Side-chain changes in a nanobody designed against a PhnB-like protein

The starting design is a 113-residue nanobody that lies against strands and loops of its target, a PhnB-like domain-containing protein, using CDR2, CDR3 and part of its framework. All structures and outcomes described here come from computational prediction, and none has been measured experimentally. Numbering runs sequentially along each chain rather than following an antibody scheme.

Target sequence: MSSKVQPYLFFDGRAEEAAEFYKTALGAQVGAMLRYRDGPKDAGPGCGPAVINQDKIMHMALQIGDAVIMGSDGEAKGKTEFKGFGLSLNVANAAECDKTMEKLAEGGQINMPPSQTFFSERFGMVTDKFGVMWMVIAGPKE

Starting nanobody sequence: QVQLQESGGGLVQAGGSLRLSCAASGNTSDGNNMGWYRQAPGKEREFVAAIYGDGSTNYADSVKGRFTISRDNAKNTVYLQMNSLKPEDTAVYYCASLDSPYWGQGTQVTVSS

Co-folded model of the target and the binder:
Amino acid sequence: MSSKVQPYLFFDGRAEEAAEFYKTALGAQVGAMLRYRDGPKDAGPGCGPAVINQDKIMHMALQIGDAVIMGSDGEAKGKTEFKGFGLSLNVANAAECDKTMEKLAEGGQINMPPSQTFFSERFGMVTDKFGVMWMVIAGPKE
Amino acid sequence: QVQLQESGGGLVQAGGSLRLSCAASGNTSDGNNMGWYRQAPGKEREFVAAIYGDGSTNYADSVKGRFTISRDNAKNTVYLQMNSLKPEDTAVYYCASLDSPYWGQGTQVTVSS
């Protein structure tokens, strides 16, 4: 089976900033960044140069743990709207959970401080400075 | 995941030519959209050329007319033909999958004046 589901996030002009943030906060491996000026010339209606900042990111991919997360700046005409989902990140232990939560919280908001729960040794929820909600989990045993 | 290996770099006189290759292996379904990037000492990695799944291409203005990207799907290999080389083209050249976060190891191109 070769089918995969991969998150695609629209960062409304902040994609390059987000890639650097996730590199430092999560150890993300950052792939190529394809800017609109470097993409296919015939991208369809509403994608012409006058509508899209040519220096912004048309497509990027990041490796975080075992997952690939993709993103772009899109043509969003407002701030990002990351609602109704979250990204769950398993980490090795409680200390890594606390450290990762602290890093993701920079410029963002902790929604649930890390603590032990019935399903985990350590669990926290944080909305990062781009509005992406993360759940960081250490344990339980397999 | 796809694995990428660049080759064909070296030392060349200004005005000369080199042909870079990028062999893809592993899960090659992620290799439909491929690009070349380069990084000169002390500078940020920059776009050079891309070839997309539909066969269309794009080039940075600085190389347009001198460089040609192509692909041999039977060999899972992408090429960058570099003609009329200039000292400003000196850099490490990286192959990349545009659909995933994978880079090659890079190959050095040095153009002497």

The nanobody's framework residues Y37, F47 and W103 cover the target stretch from V30 to D38. In CDR2, Y52 and N58 hydrogen-bond to the target backbone around D38, and Y52 also rests on target P40. In CDR3, the backbone of L98 bonds to target H59, while P101 sits against target A61, L62, Q63 and V68. Each mutant alters the nanobody and is compared with the baseline, the leading design at that point, which is initially this one.

The first mutant, Y52→L, is predicted to be harmful. Tyrosine bonds to the backbone of target D38 and lies against P40, whereas with leucine the nanobody cannot be placed reliably. Leucine is still hydrophobic but lacks the ring and hydroxyl, and either loss could matter.

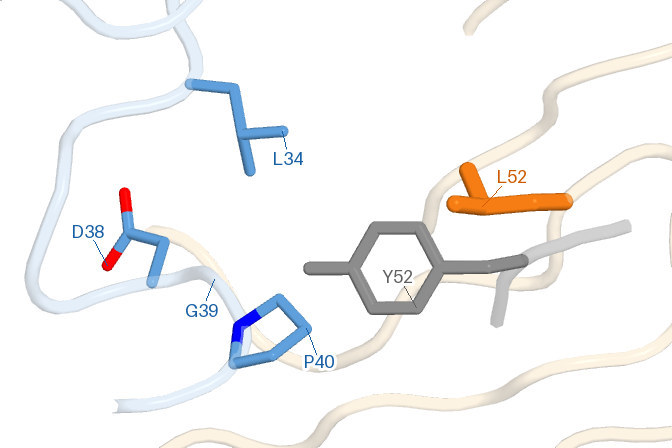
Y52→L beside target L34, D38, G39 and P40, with the old side chain in gray, the new one in orange and target residues in blue. Dashes in these pictures mark polar contacts in a single prediction; some don't hold up in repeat predictions, and the text doesn't count them.

L98→F is computed to be favorable and becomes the baseline. Phenylalanine keeps the backbone bond to target H59 and adds contact with target A32 and L34, suggesting that the larger ring covers nonpolar surface that leucine leaves unused. Nanobody P101 and Y102 also engage target Q29, although Y37 loses its bond to the target M33 backbone.

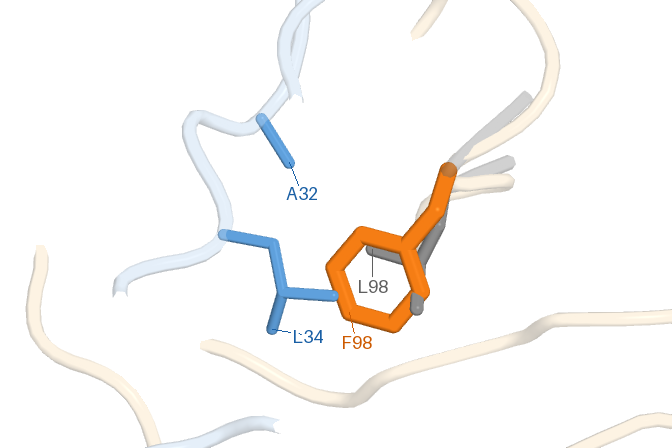
L98→F with target A32 and L34.

N58→T is predicted to be harmless, without being a gain, and is set aside. Asparagine bonds to the target backbone at R37, D38 and G39, while the shorter threonine keeps the D38 bond and leans on G39. Nanobody Y37 recovers its bond to target M33 and P101 loses its bond to target Q29, so gains and losses may roughly cancel.

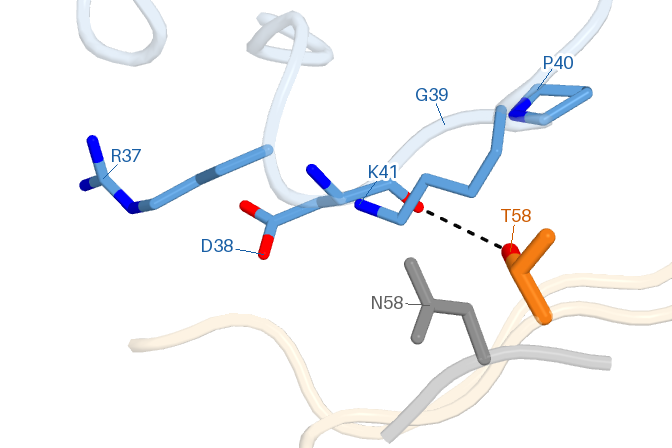
N58→T along the target segment from R37 to K41.

Y52→E + S56→R is strongly disfavored by the calculation. Y52 had contacted target D38, G39 and P40 and S56 had only grazed P40, but the mutant yields no dependable complex. Glutamate removes the ring and brings negative charge near target D38, a plausible cause that cannot be separated from the effect of the arginine.

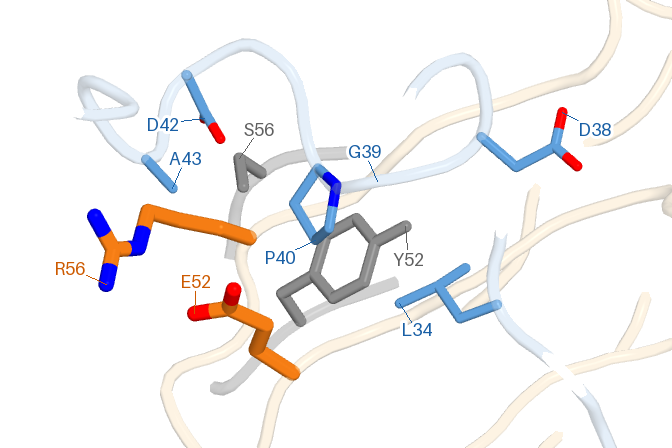
Y52→E + S56→R near target L34, D38, G39, P40, D42 and A43.

G53→S + P101→A is predicted to be helpful, and both changes enter the baseline. Position 53 makes no consistent contact with the target as either residue. At 101, alanine keeps proline's contacts with target L62 and Q63, gives up A61 and V68, and rests against Q29 instead of bonding to it. Removing proline may let CDR3 settle differently and serine may restrain CDR2, but the contacts do not show which change matters.

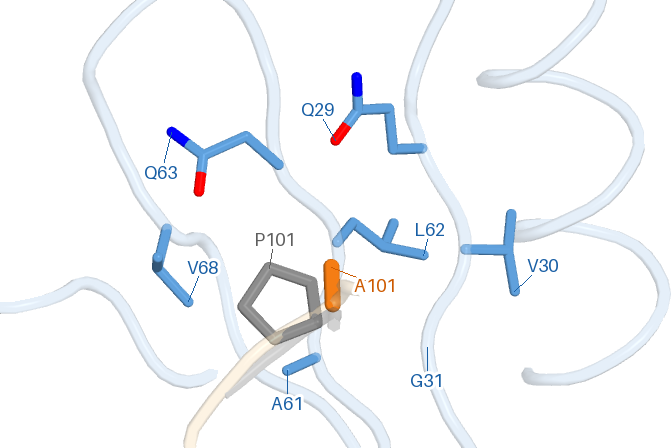
P101→A among target Q29, V30, G31, A61, L62, Q63 and V68.

The calculation finds F98→Q + A101→V highly unfavorable. F98 had covered target A32 and L34 and A101 had nestled against Q29, L62 and Q63, whereas the mutant's position is uncertain. A polar amide is a poor substitute for a ring on nonpolar surface, and branched valine may crowd the alanine site, so either could be responsible.

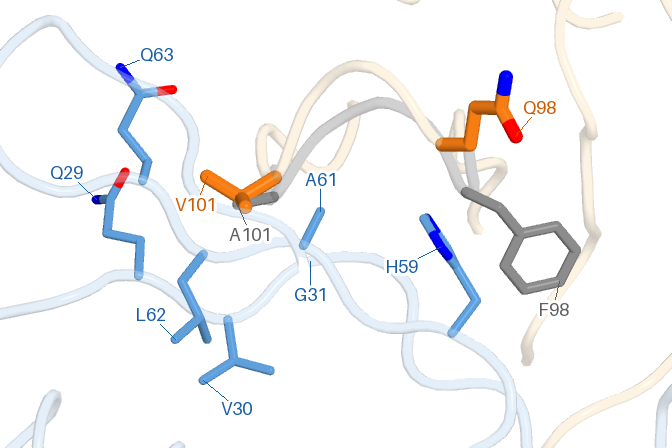
F98→Q + A101→V with target Q29, V30, G31, H59, A61, L62 and Q63.

Y52→K + S100→R is predicted to be very harmful. No reliable arrangement replaces the one in which Y52 lies over target L34, G39 and P40 and S100 brushes G31 and A61. Lysine might seem a partner for target D38, but tyrosine's bond is to that residue's backbone, and the surface beneath the ring is largely nonpolar. The bulky arginine may also contribute.

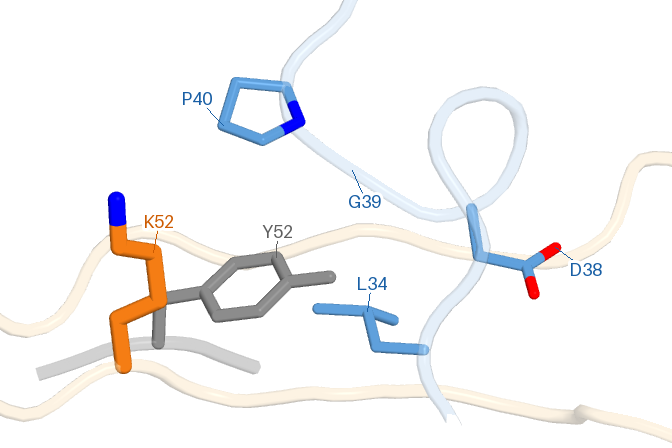
Y52→K beside target L34, D38, G39 and P40.

D99→L is computed to be unfavorable. Aspartate only skims target M70, and leucine comes near H59, A61, V68 and M70 without settling firmly against any of them. The added hydrophobic group apparently finds little to bury, though these faint contacts do not explain the loss.

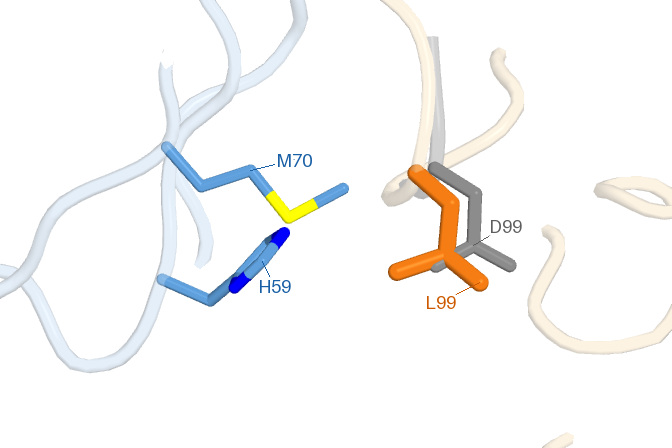
D99→L near target H59 and M70.

Y52→F + S100→H leaves the prediction essentially unchanged and is not retained. Phenylalanine loses the bond to target D38 but still covers L34, G39 and P40. Histidine, like serine, stays at the fringe of the interface, and nanobody Y102 slips off target Q29. Unless histidine is compensating, the ring at 52 appears to matter more than its hydroxyl.

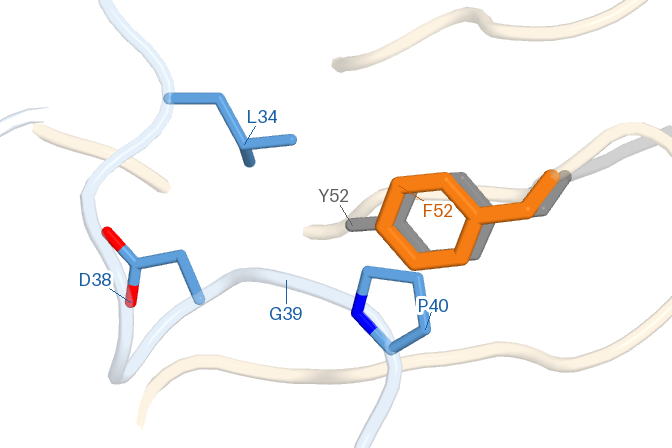
Y52→F over target L34, D38, G39 and P40.

Y102→N is computed to be neutral, so the baseline stands. Tyrosine rests against target Q29, which the smaller asparagine scarcely reaches. That contact seems to contribute little.

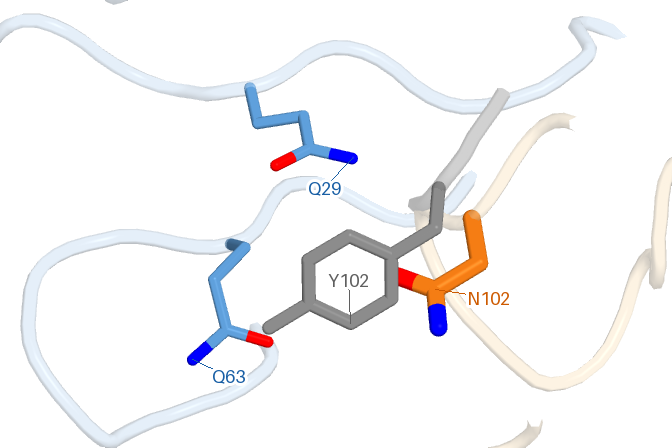
Y102→N near target Q29 and Q63.

The calculation disfavors Y52→L + S100→D. Leucine retains contact with target P40 but loses L34, G39 and the D38 bond, while aspartate remains as peripheral as serine. Leucine also fared poorly alone on the starting design, making the lost ring a likely contributor, although aspartate may add a cost.

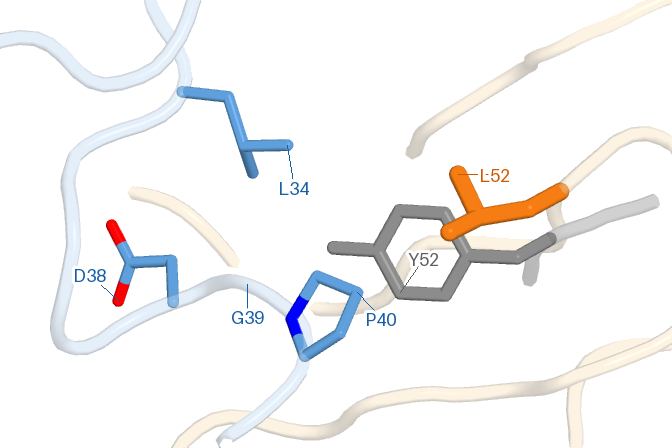
Y52→L with target L34, D38, G39 and P40.

Y52→W is predicted to be harmless but no better, and is not kept. Tryptophan still spans target L34 and P40, while losing G39 and the D38 bond. Nanobody N58 trades its bonds to target R37 and D38 for contact with G39 and P40, and F47 gains L34. The site seems to accept a larger ring with some local rearrangement.

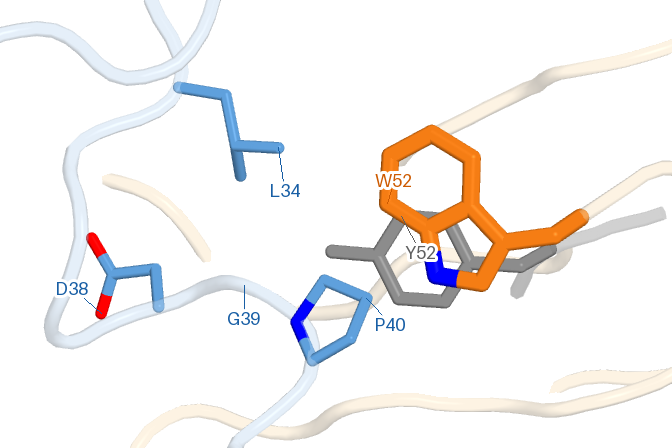
Y52→W against target L34, D38, G39 and P40.

D99→Y + Y102→T makes no appreciable difference to the calculation and is also set aside. Tyrosine at 99 only brushes target H59, A61, V68 and M70, and threonine at 102 loosens the contact with Q29. Leucine made the same faint contacts at 99 and was disfavored, so neither those contacts nor the loss of charge offers a simple account of this position.

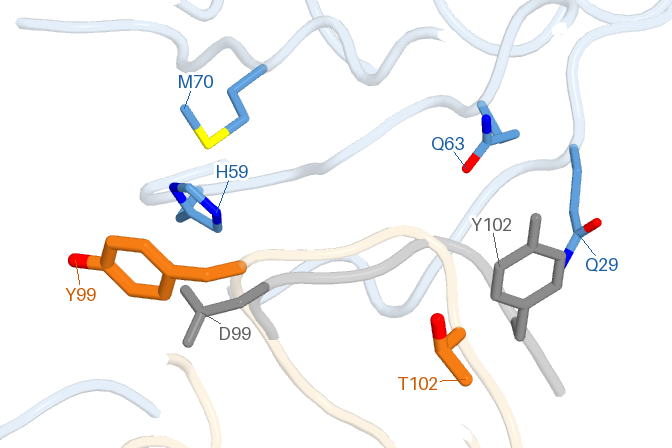
D99→Y + Y102→T with target Q29, H59, Q63 and M70.

Y52→I is computed to be unfavorable. Of tyrosine's contacts, isoleucine keeps only target P40, and new contacts from nanobody S56 to target P40 and from N58 to target G39 do not make up the difference. Like leucine, it misses target L34, which tyrosine, phenylalanine and tryptophan all reach. Spanning L34 and P40 thus appears to call for a broad aromatic side chain.

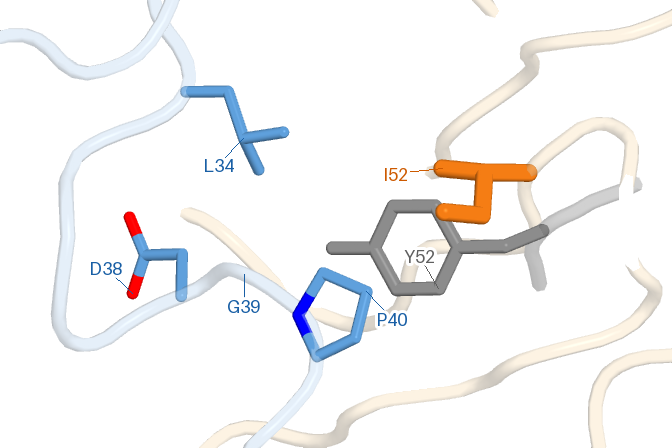
Y52→I beside target L34, D38, G39 and P40.

For S100→G + Y102→W, the predicted effect is severely harmful. S100 had lightly touched target G31 and A61 and Y102 had leaned on Q29, yet without them no trustworthy complex emerges. Glycine may make CDR3 too flexible, or tryptophan may be too large, but the modest original contacts do not settle the question.

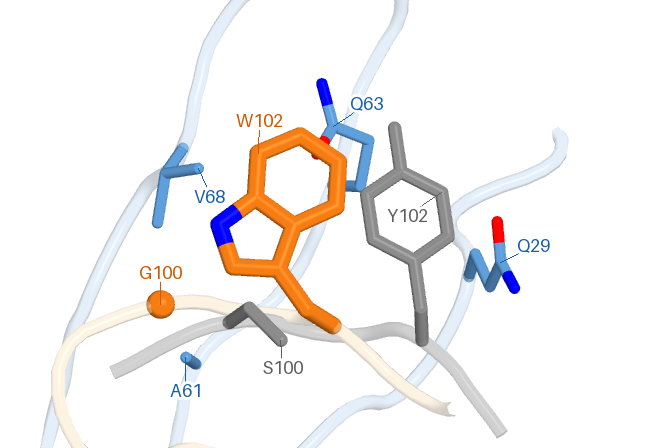
S100→G + Y102→W near target Q29, A61, Q63 and V68.

N58→T + Y102→A is favored by the calculation and becomes the baseline. Threonine gives up asparagine's bonds to target R37 and G39, keeps the one to D38 and rests against G39 and P40, while alanine largely withdraws from Q29. Nanobody D30 gains a salt bridge to target K4 and F47 gains target L34, though Y52 loses target G39 and its D38 bond. N58→T alone was neutral on an earlier baseline and Y102→A is untested alone, so the benefit, perhaps a small reseating of the nanobody, can be assigned only to the pair.

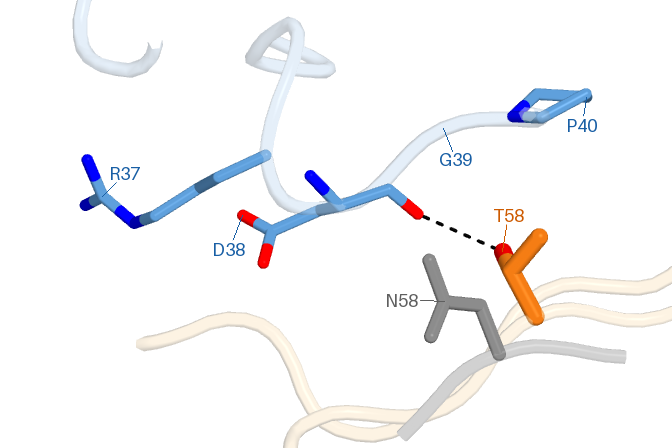
N58→T against target R37, D38, G39 and P40.

S100→D + A101→S is computed to be strongly unfavorable. Position 100 stays marginal, near target A61 and V68. Serine at 101 forms a hydrogen bond to target Q63 but loses alanine's close fit against Q29, L62 and Q63 and its backbone bond to Q29. Nanobody Y52 regains its bond to target D38, but the salt bridge to K4 disappears. The new polar contacts may be a poor exchange for that fit, although aspartate, present in an earlier disfavored mutant, could share the blame.

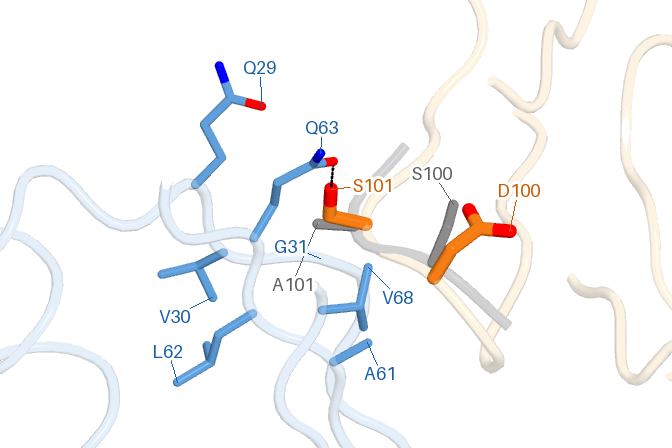
S100→D + A101→S among target Q29, V30, G31, A61, L62, Q63 and V68.

Y52→N + F98→M is heavily disfavored by the calculation. Asparagine makes no lasting contact where tyrosine covered target L34 and P40. Methionine keeps target A32 and the backbone bond to H59, but no longer reaches L34. Both rings therefore leave L34 at once, which plausibly explains the large loss without showing how it divides between them.

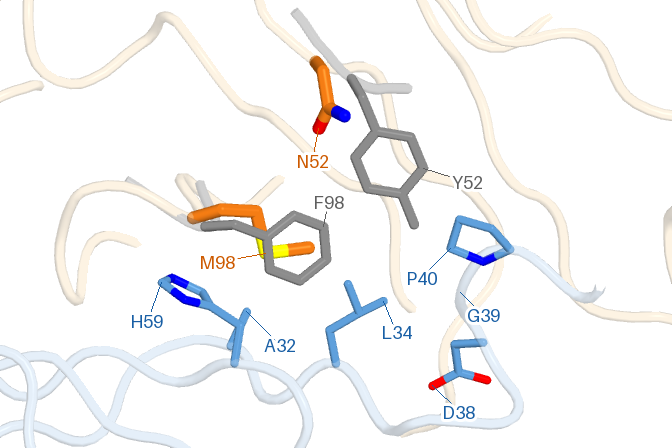
Y52→N + F98→M with target A32, L34, D38, G39, P40 and H59.

The best design overall carries G53→S + N58→T + L98→F + P101→A + Y102→A. It is predicted to be far better than the starting design, and its interface is modelled with confidence.

Final nanobody sequence: QVQLQESGGGLVQAGGSLRLSCAASGNTSDGNNMGWYRQAPGKEREFVAAIYSDGSTTYADSVKGRFTISRDNAKNTVYLQMNSLKPEDTAVYYCASFDSAAWGQGTQVTVSS

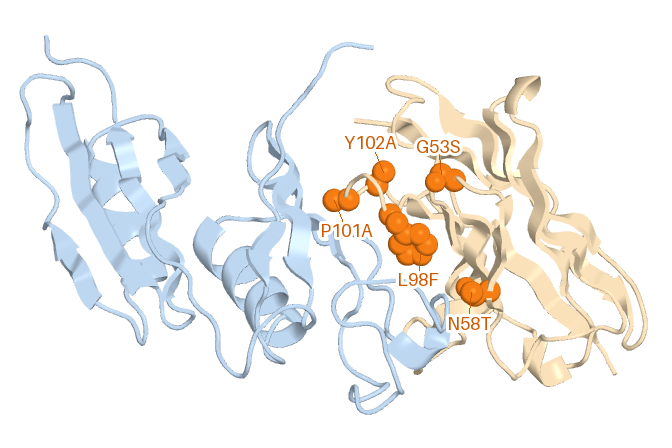
The whole final complex, with the target in pale blue, the nanobody in pale orange and side chains that differ from the start as orange spheres.

The predictions favor a binder that surrounds target L34 with aromatic rings. Nanobody position 52 does best with tyrosine, phenylalanine or tryptophan bridging target L34 and P40, and its hydroxyl appears dispensable. Position 98 favors phenylalanine, which covers target A32 and L34 while its backbone bonds to H59. Alanine suits position 101, against target Q29, L62 and Q63, and a small polar residue, threonine or asparagine, serves at 58 by bonding to the target D38 backbone. Framework Y37, F47 and W103 extend the interface along target V30 to D38, and CDR1 S29 and D30 meet target M1 and K4, although none of these five was varied. Position 102 needs no large side chain.

The same predictions argue against aliphatic residues at 52 and leucine at 99. With less certainty, because they appeared only in paired changes, they also argue against charged or small polar residues at 52, glutamine or methionine at 98, valine or serine at 101, arginine, aspartate or glycine at 100, and tryptophan at 102.